# Single and combined swaps in an antibody Fv against a Bacteroidota carrier domain

The surface covered by this antibody Fv is a largely helical face of a carrier domain-containing protein from Bacteroidota. Leucine, isoleucine and alanine side chains form a nonpolar patch there, bordered by acidic residues from the helices and nearby loops.

Target sequence: MENFLEQMAEIMEVDSVKKEDAIQSFEAWDSLATLSIIALADEEYGVSLVNQEIIDSNTIEGLYNLIQSKK

Starting design: VH: EVQLVESGAEVKKPGASVKVSCKASGYISILDLIHWVRQAPGQRLEWMGWIPPYLPNEKYSQKFQDRVTITRDTSASTAYMELSSLRSEDTAIYYCARMRIRPGRRGGGGFVFTLDYWGQGTLVTVSS VL: QSALTQPASVSGSPGQSITISCTGTSSDDLTYGYISWFQQHPGKAPKLMLYDVSTRPSGVSSRFSGSKSGNTASLTISGLQAEDEADYYCSSKGKRGSVVFGGGTKLTVL

Computed backbone of the complex, before any changes:
Amino acid sequence: MENFLEQMAEIMEVDSVKKEDAIQSFEAWDSLATLSIIALADEEYGVSLVNQEIIDSNTIEGLYNLIQSKK
Amino acid sequence: EVQLVESGAEVKKPGASVKVSCKASGYISILDLIHWVRQAPGQRLEWMGWIPPYLPNEKYSQKFQDRVTITRDTSASTAYMELSSLRSEDTAIYYCARMRIRPGRRGGGGFVFTLDYWGQGTLVTVSS
Amino acid sequence: QSALTQPASVSGSPGQSITISCTGTSSDDLTYGYISWFQQHPGKAPKLMLYDVSTRPSGVSSRFSGSKSGNTASLTISGLQAEDEADYYCSSKGKRGSVVFGGGTKLTVL
Repeated sequence: MENFLEQMAEIMEVDSVKKEDAIQSFEAWDSLATLSIIALADEEYGVSLVNQEIIDSNTIEGLYNLIQSKK
Repeated sequence: EVQLVESGAEVKKPGASVKVSCKASGYISILDLIHWVRQAPGQRLEWMGWIPPYLPNEKYSQKFQDRVTITRDTSASTAYMELSSLRSEDTAIYYCARMRIRPGRRGGGGFVFTLDYWGQGTLVTVSS
Repeated sequence: QSALTQPASVSGSPGQSITISCTGTSSDDLTYGYISWFQQHPGKAPKLMLYDVSTRPSGVSSRFSGSKSGNTASLTISGLQAEDEADYYCSSKGKRGSVVFGGGTKLTVL
């Protein structure tokens, strides 16, 4: 979890993120953020994500739980 | 490997528009971005914008955002850059280039950001 | 407004080593290691020589090496050869996946 929060902070171009934060609330939410999340899930967790799954997870914690559920 | 082939040189008058194409051959992934970069004679490389081939929402440089439109035709593996209201200072070589998005940890930041494959360049000359 | 500063030119003799610097401002944060180096011969597209500060793509000679210290990145070319005569550009990541280029350095081999 801590490592995931650090990586999400870099993707969202902020100093830190909280697990409760809404993914779509970040100013940096765009196609690059989406691609970075897909790349992160694939390379770090061995998990394939599609855009709609990311949107449907709602929060940073929801995205983490989605990734863990697919391992 | 990936190869990017751009459309041929263009000569335009001030006030006109130009549309340059960039056709990719080889493997293009959902994790790729196609960037457009220009270089005026004797000048530095200048970033114009990027487009993902399979997701919405392209991004433009603030300098060009009022005049540039970047589009794609995914079925043709082709990206396009259109620059409107041309001026003589827009005379330059226009390149497309690929960036593969991936995590990186060795000696660098969290992600790899680089332009590994480049088109051959399209010369656009703007003169009266 | 971001910029990367490179010397306008450097020169060396065949067989020597030379180093080209690339310095950011505090707003261009080079601390994250998003540094690439490109070689450009006249009339040709840029060629990626190094990325991620020091990583060589396949096919790039080990004579090309990279390093970073603080807000300055360096490209070193050892065993200088005539074909190394070209323009060299550094780049870094800007906001939202933009690319910031240095002004370029002309390398002359004498």

All structures here are computed, and each change in binding reflects how a structure prediction model rates that variant's interface, with nothing measured. Binder residues carry the label VH or VL and are numbered sequentially along each chain, without an antibody numbering scheme. Unlabelled residues belong to the target.

At the outset, VH L33, W50, L55 and I101 gather around target L32 and L35, while VH F111 lies against I11, S36 and L40. VL Y34 hydrogen-bonds to E10, VL K93 pairs with E13, and VL R96 with E13 and D30. Each trial is made from, and compared with, the baseline, meaning the best design so far.

## 1. VH position 33

The swap is L to D at position 33 of VH, and the predicted effect is strongly negative. The leucine, in CDR-H1, rests against target L35; with aspartate, the model cannot place the Fv reliably. A likely reason is the cost of stripping water from a carboxylate beside a nonpolar patch that offers no compensating charge.

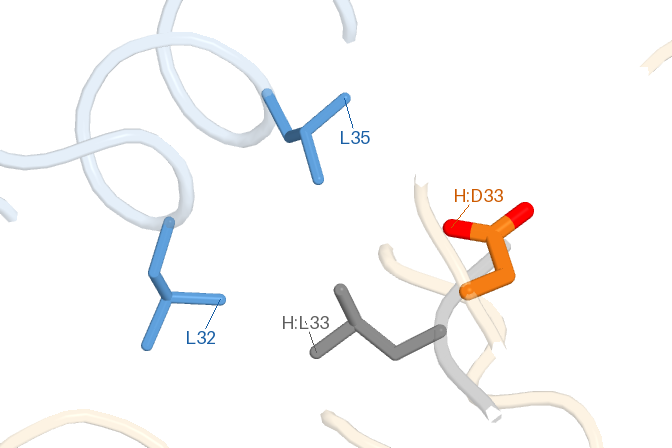
The swap of L to D at VH position 33 near target L32 and L35, with the old side chain in gray, the new one in orange and target residues in blue. Dashes in these pictures mark polar contacts in a single prediction; a bond that most other predictions lack is treated as absent in the text.

## 2. VH positions 33, 57 and 101

VH receives L to F at position 33, N to L at position 57 and I to L at position 101. Predicted affinity decreases. In the baseline, VH L33 and I101 share target L35, VH I101 also meets L32, and VH N57 grazes S31. The variant yields no dependable binding arrangement. Phenylalanine may crowd the patch, but the three swaps cannot be judged separately.

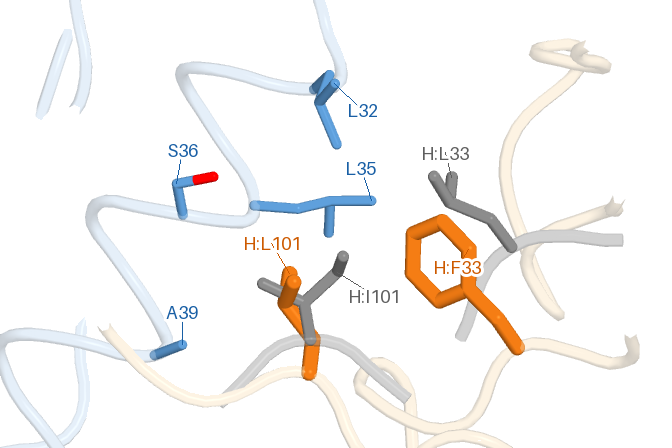
L to F at VH position 33 and I to L at VH position 101, with target L32, L35, S36 and A39.

## 3. VH position 30

Changing I to E at position 30 of VH leaves predicted affinity essentially unchanged. The isoleucine only brushes L35, and the glutamate is similarly marginal to L35 and I38. This CDR-H1 position probably stays exposed enough to keep a charge in water.

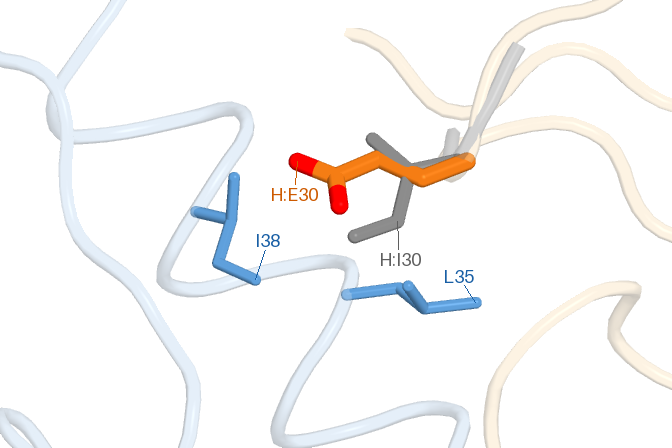
I to E at VH position 30, with target L35 and I38.

## 4. VH positions 55, 56 and 111

This trial combines L to F at position 55, P to N at position 56 and F to S at position 111, all in VH. The predicted effect is neutral. VH F55 keeps L35 and trades T34 for S31, while VH N56 loses the proline's backbone hydrogen bond to S31. VH S111 gives up the packing on I11, S36 and L40 and merely skims E10, and VH L33 leaves L35. New contacts may offset these losses: VH N57 hydrogen-bonds to S31, and VH R102 forms a salt bridge with E43.

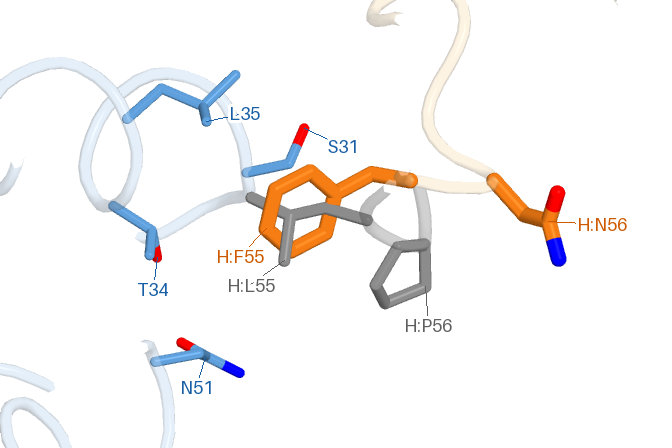
L to F at VH position 55 and P to N at VH position 56, with target S31, T34, L35 and N51.

## 5. VH positions 103 and 109, VL position 97

The swaps are P to H at position 103 and G to H at position 109 of VH, with G to W at position 97 of VL. Together they lower predicted affinity. VH H103 exchanges the proline's A39 contact for L40 and E44, hydrogen-bonding to the latter and keeping E43. VH H109 remains peripheral to E10, and VL W97 settles against L32.

Although VH R102 also gains a salt bridge with E43, VH L33 loses L35, VH I101 loses L32, and VL K93 loses its pairing with E13. The added bulk may displace established contacts.

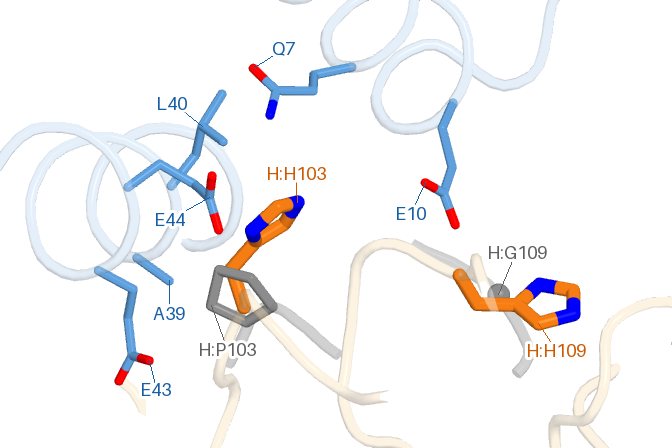
P to H at VH position 103 and G to H at VH position 109, with target Q7, E10, A39, L40, E43 and E44.

## 6. VH position 57

With N to T at position 57 of VH, predicted affinity holds steady. Threonine sits against S31 more closely than asparagine does, but VH P56 loses its backbone hydrogen bond to that serine and VH I101 slips off L32. Gain and loss appear to cancel.

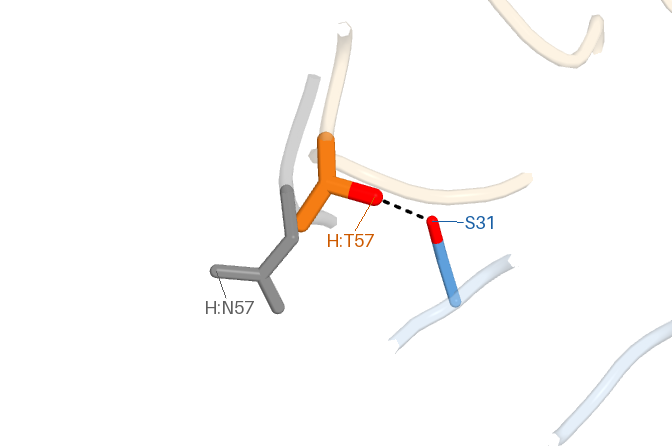
N to T at VH position 57, with target S31.

## 7. VH positions 32, 105 and 110

VH takes D to L at position 32, R to S at position 105 and G to E at position 110, and predicted affinity decreases sharply. Of the original residues, VH D32 hardly reaches L35, VH R105 has no lasting partner, and VH G110 makes a backbone hydrogen bond to E10. The variant cannot be positioned with confidence. Removing an arginine and placing a glutamate near E10 could make CDR-H3 repel this acidic surface, though no swap is tested alone.

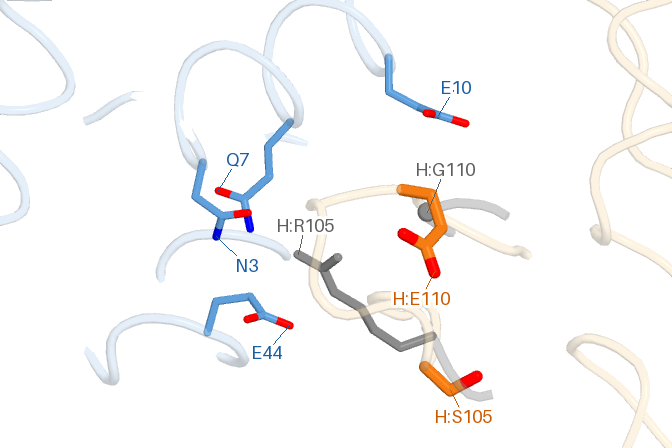
G to E at VH position 110 and R to S at VH position 105, with target N3, Q7, E10 and E44.

## 8. VH position 113

Swapping F to I at position 113 of VH has no appreciable predicted effect. The faint contact with L32 disappears and the Fv shifts. VH R105 and R106 gain backbone hydrogen bonds to E10, and VH R106 also bonds to the backbone of D15. Meanwhile VH L33, P56 and I101 lose L35, S31 and L32, respectively. The model seems to find the two arrangements comparable.

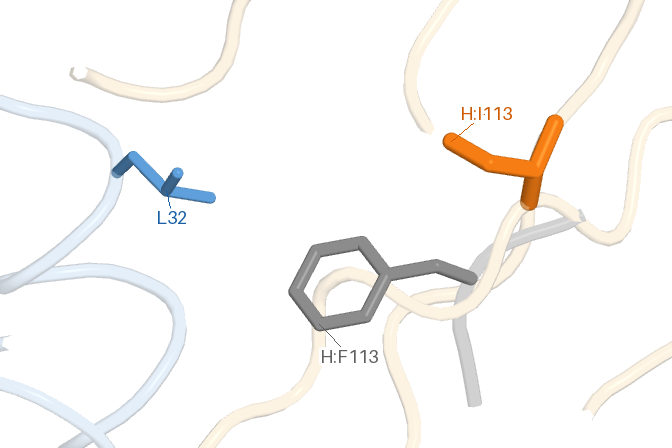
F to I at VH position 113, with target L32.

## 9. VH position 101, VL positions 34 and 96

Three leucines enter: I to L at position 101 of VH, Y to L at position 34 of VL and R to L at position 96 of VL. The predicted effect is negative. VH L101 still covers L32 and L35, but VL L34 cannot make the tyrosine's hydrogen bond to E10. VL L96 retains only packing on A28, losing the arginine's hydrogen bonds and its salt bridges with E13 and D30. The VL swaps are the likelier cause, since they take polar partners away from carboxylates.

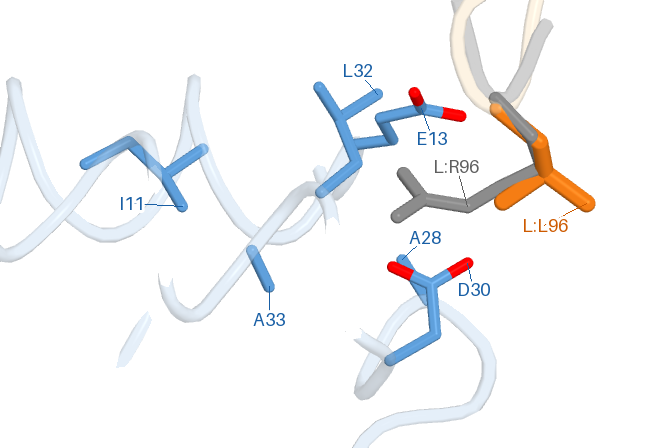
R to L at VL position 96, with target I11, E13, A28, D30, L32 and A33.

## 10. VL position 95

For K to R at position 95 of VL, predicted affinity stays about level. The lysine scarcely meets E13, whereas the arginine forms a salt bridge with it and a hydrogen bond to its backbone. VL K93 and R96 already engage this glutamate, so another partner may add little.

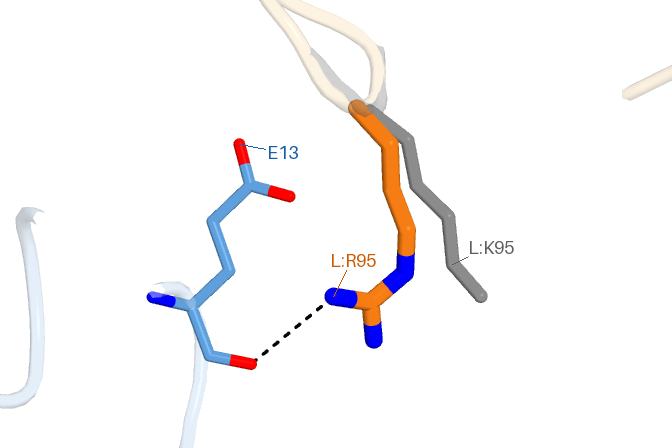
K to R at VL position 95, with target E13.

## 11. VH position 32

The swap of D to T at position 32 of VH is neutral in the prediction. Both residues lie at the fringe of L35. Removing this negative charge seems to matter little, perhaps because it forms no substantial target contact.

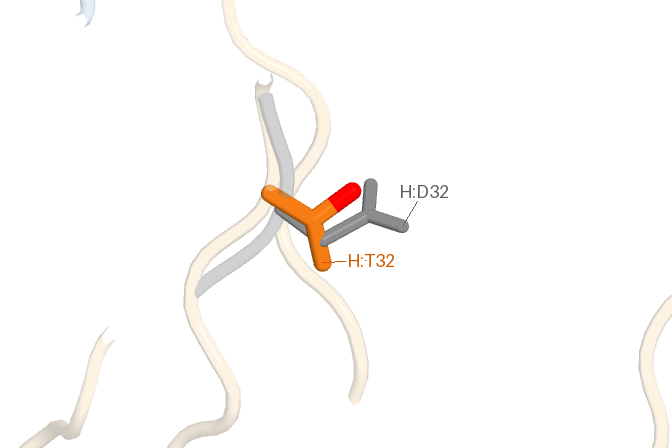
D to T at VH position 32, with no target residue near enough to be drawn.

## 12. VH position 30

Predicted affinity is much the same after I to L at position 30 of VH. Leucine, like isoleucine, only brushes L35. Together with the glutamate of trial 3, this suggests a position largely indifferent to side-chain chemistry.

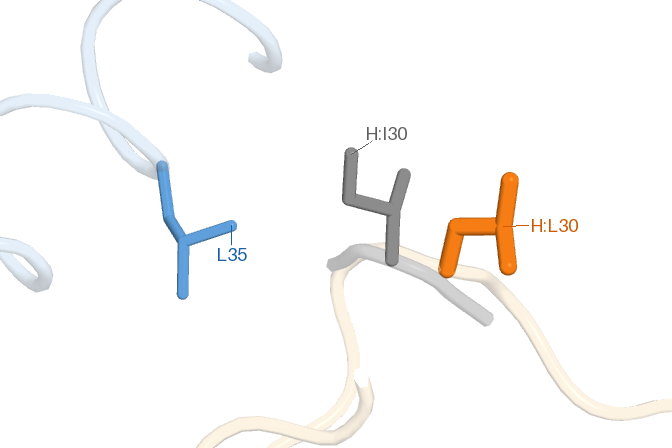
I to L at VH position 30, with target L35.

## 13. VH positions 31, 104 and 110

VH receives L to R at position 31, G to K at position 104 and G to L at position 110. Predicted affinity increases, and all three swaps pass into a new baseline. VH L31 lies on I38 and A39; the arginine keeps A39 and extends to salt bridges with D42 and E43. Its long aliphatic stem and charged tip suit a spot where nonpolar surface meets acidic border.

VH L110 preserves the glycine's backbone hydrogen bond to E10 and adds packing on Q7 and E10. VH K104, like the glycine, finds no stable partner, and VH P56 loses its bond to S31. The arginine and leucine are plausible contributors, but their shares are unknown.

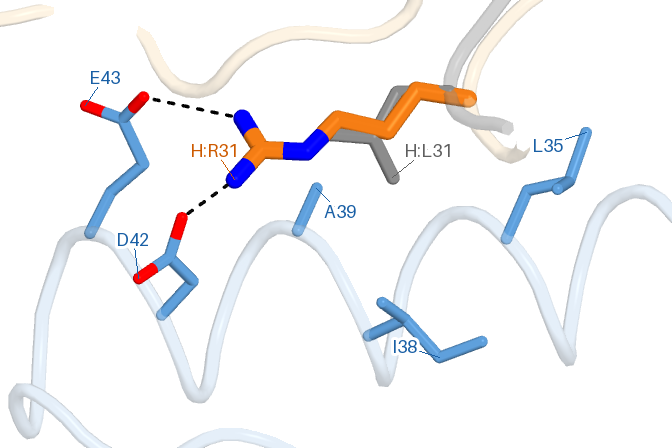
L to R at VH position 31, with target L35, I38, A39, D42 and E43.

## 14. VH position 103

The swap is P to V at position 103 of VH, and its predicted effect is positive, so valine joins the baseline. It keeps the proline's packing on A39 and E43, extends to L40 and E44, and adds a backbone hydrogen bond to E43. Unlike proline, valine has a backbone NH to donate. Its compact side chain may also fit more easily than the histidine of trial 5, although that came with other swaps.

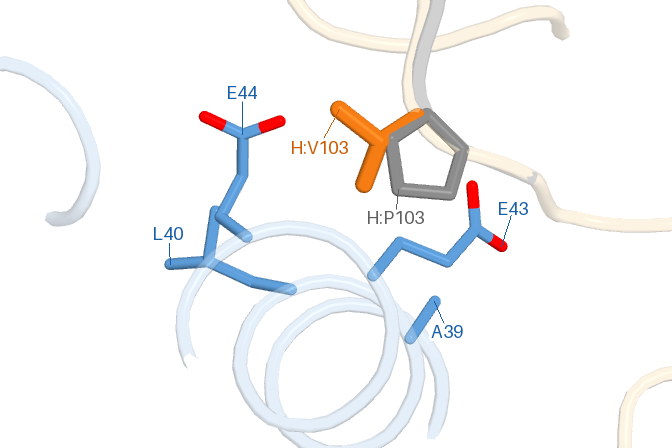
P to V at VH position 103, with target A39, L40, E43 and E44.

## 15. VL position 99

Changing V to M at position 99 of VL raises predicted affinity, and the methionine is carried forward. Neither residue holds a contact with the target. Elsewhere, VL Y32 comes to rest on E10 and VL K93 on L32, while VH P52 leaves S31 and VH L110 leaves L40. An indirect adjustment of the loops is possible, but the contacts do not clearly explain the gain.

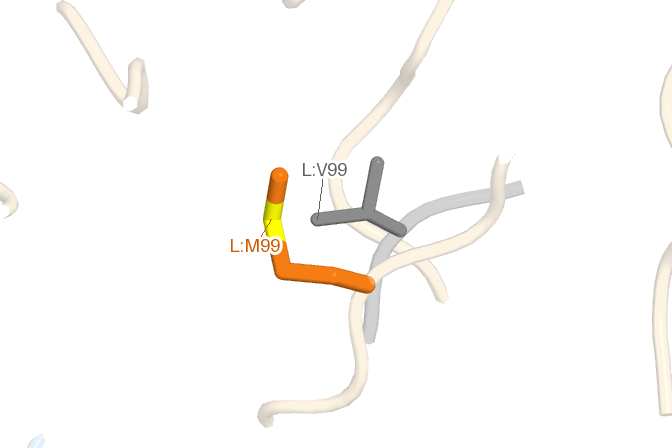
V to M at VL position 99, with no target residue near enough to be drawn.

## 16. VH position 102, VL positions 32 and 96

The swaps are R to P at position 102 of VH, Y to P at position 32 of VL and R to Y at position 96 of VL. The predicted effect is strongly negative. The prolines lose the slight contact of VH R102 with E43 and the packing of VL Y32 on E10. VL Y96 keeps the backbone bond to E13 and lies on E27 and A28, but lacks the salt bridge that the baseline arginine now makes with E27.

VH K59 also leaves D30, and VH V103 loses its E43 hydrogen bond and E44 packing. Lost positive charge and proline-constrained loops may both contribute.

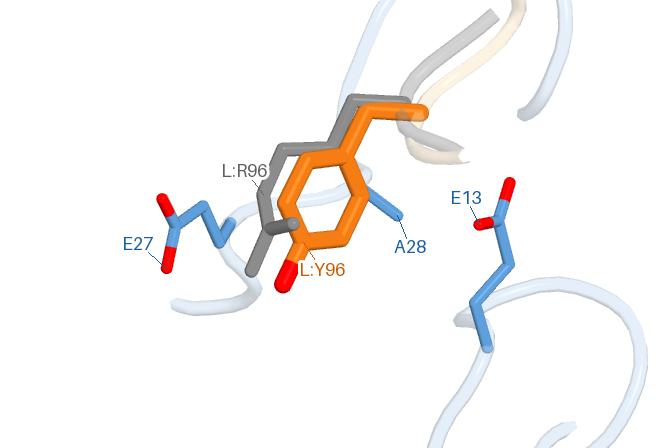
R to Y at VL position 96, with target E13, E27 and A28.

## 17. VH positions 56, 103 and 111

VH takes P to R at position 56, V to G at position 103 and F to M at position 111. Predicted affinity falls steeply. VH R56 lacks even the proline's light contact with N51. VH G103 keeps the backbone bond to E43 but loses packing on A39, E43 and E44, and VH M111 retains S36 without I11 or L40. VH K59 leaves D30, and the salt bridge from VH R105 to E44 breaks.

Reduced CDR-H3 packing is a reasonable explanation. Since serine at VH position 111 is tolerated in trial 4, however, the loss of phenylalanine alone may not account for it.

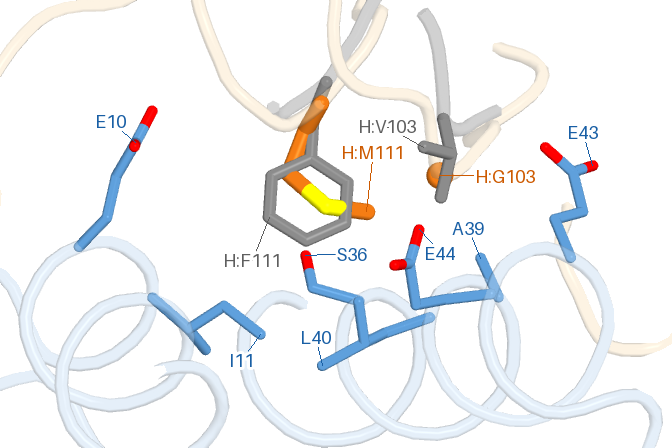
F to M at VH position 111 and V to G at VH position 103, with target E10, I11, S36, A39, L40, E43 and E44.

## The final design and the target's preferences

The best design is the baseline from trial 15, carrying VH R31, V103, K104 and L110 with VL M99. Its predicted affinity is far above that of the start, and its interface is modelled with confidence.

Final design: VH: EVQLVESGAEVKKPGASVKVSCKASGYISIRDLIHWVRQAPGQRLEWMGWIPPYLPNEKYSQKFQDRVTITRDTSASTAYMELSSLRSEDTAIYYCARMRIRVKRRGGGLFVFTLDYWGQGTLVTVSS VL: QSALTQPASVSGSPGQSITISCTGTSSDDLTYGYISWFQQHPGKAPKLMLYDVSTRPSGVSSRFSGSKSGNTASLTISGLQAEDEADYYCSSKGKRGSMVFGGGTKLTVL

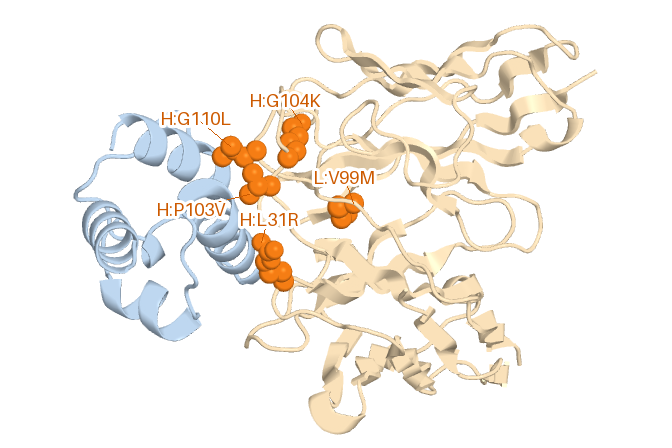
The whole final complex, with the target in pale blue, the binder in pale orange and side chains that differ from the start as orange spheres.

The predictions favor nonpolar cover over target L32 and L35, supplied by VH L33, W50, L55 and I101. Along the neighboring helical surface, they favor a compact aliphatic residue with a free backbone NH at VH position 103, the clearest directly explained gain. VH L110 covers Q7 and E10, and VH F111 covers I11, S36 and L40, though neither is shown to be essential. VL M99 is favored without touching the target.

Around the acidic border, the favored design offers positive charges and hydrogen-bond donors: VH R31 for D42 and E43, VH R105 for E43 and E44, VH K59 for D30, VL K93 for E13, VL R96 for E27 and VL Y34 for E10. The tested single swaps at VH positions 30, 32, 57 and 113 and VL position 95 make little predicted difference.

The predictions argue most directly against aspartate at VH position 33. With less certainty, because the swaps come in groups, they disfavor glutamate at VH position 110, glycine or histidine at VH position 103, proline at VH position 102 or VL position 32, and uncharged replacements for VL R96.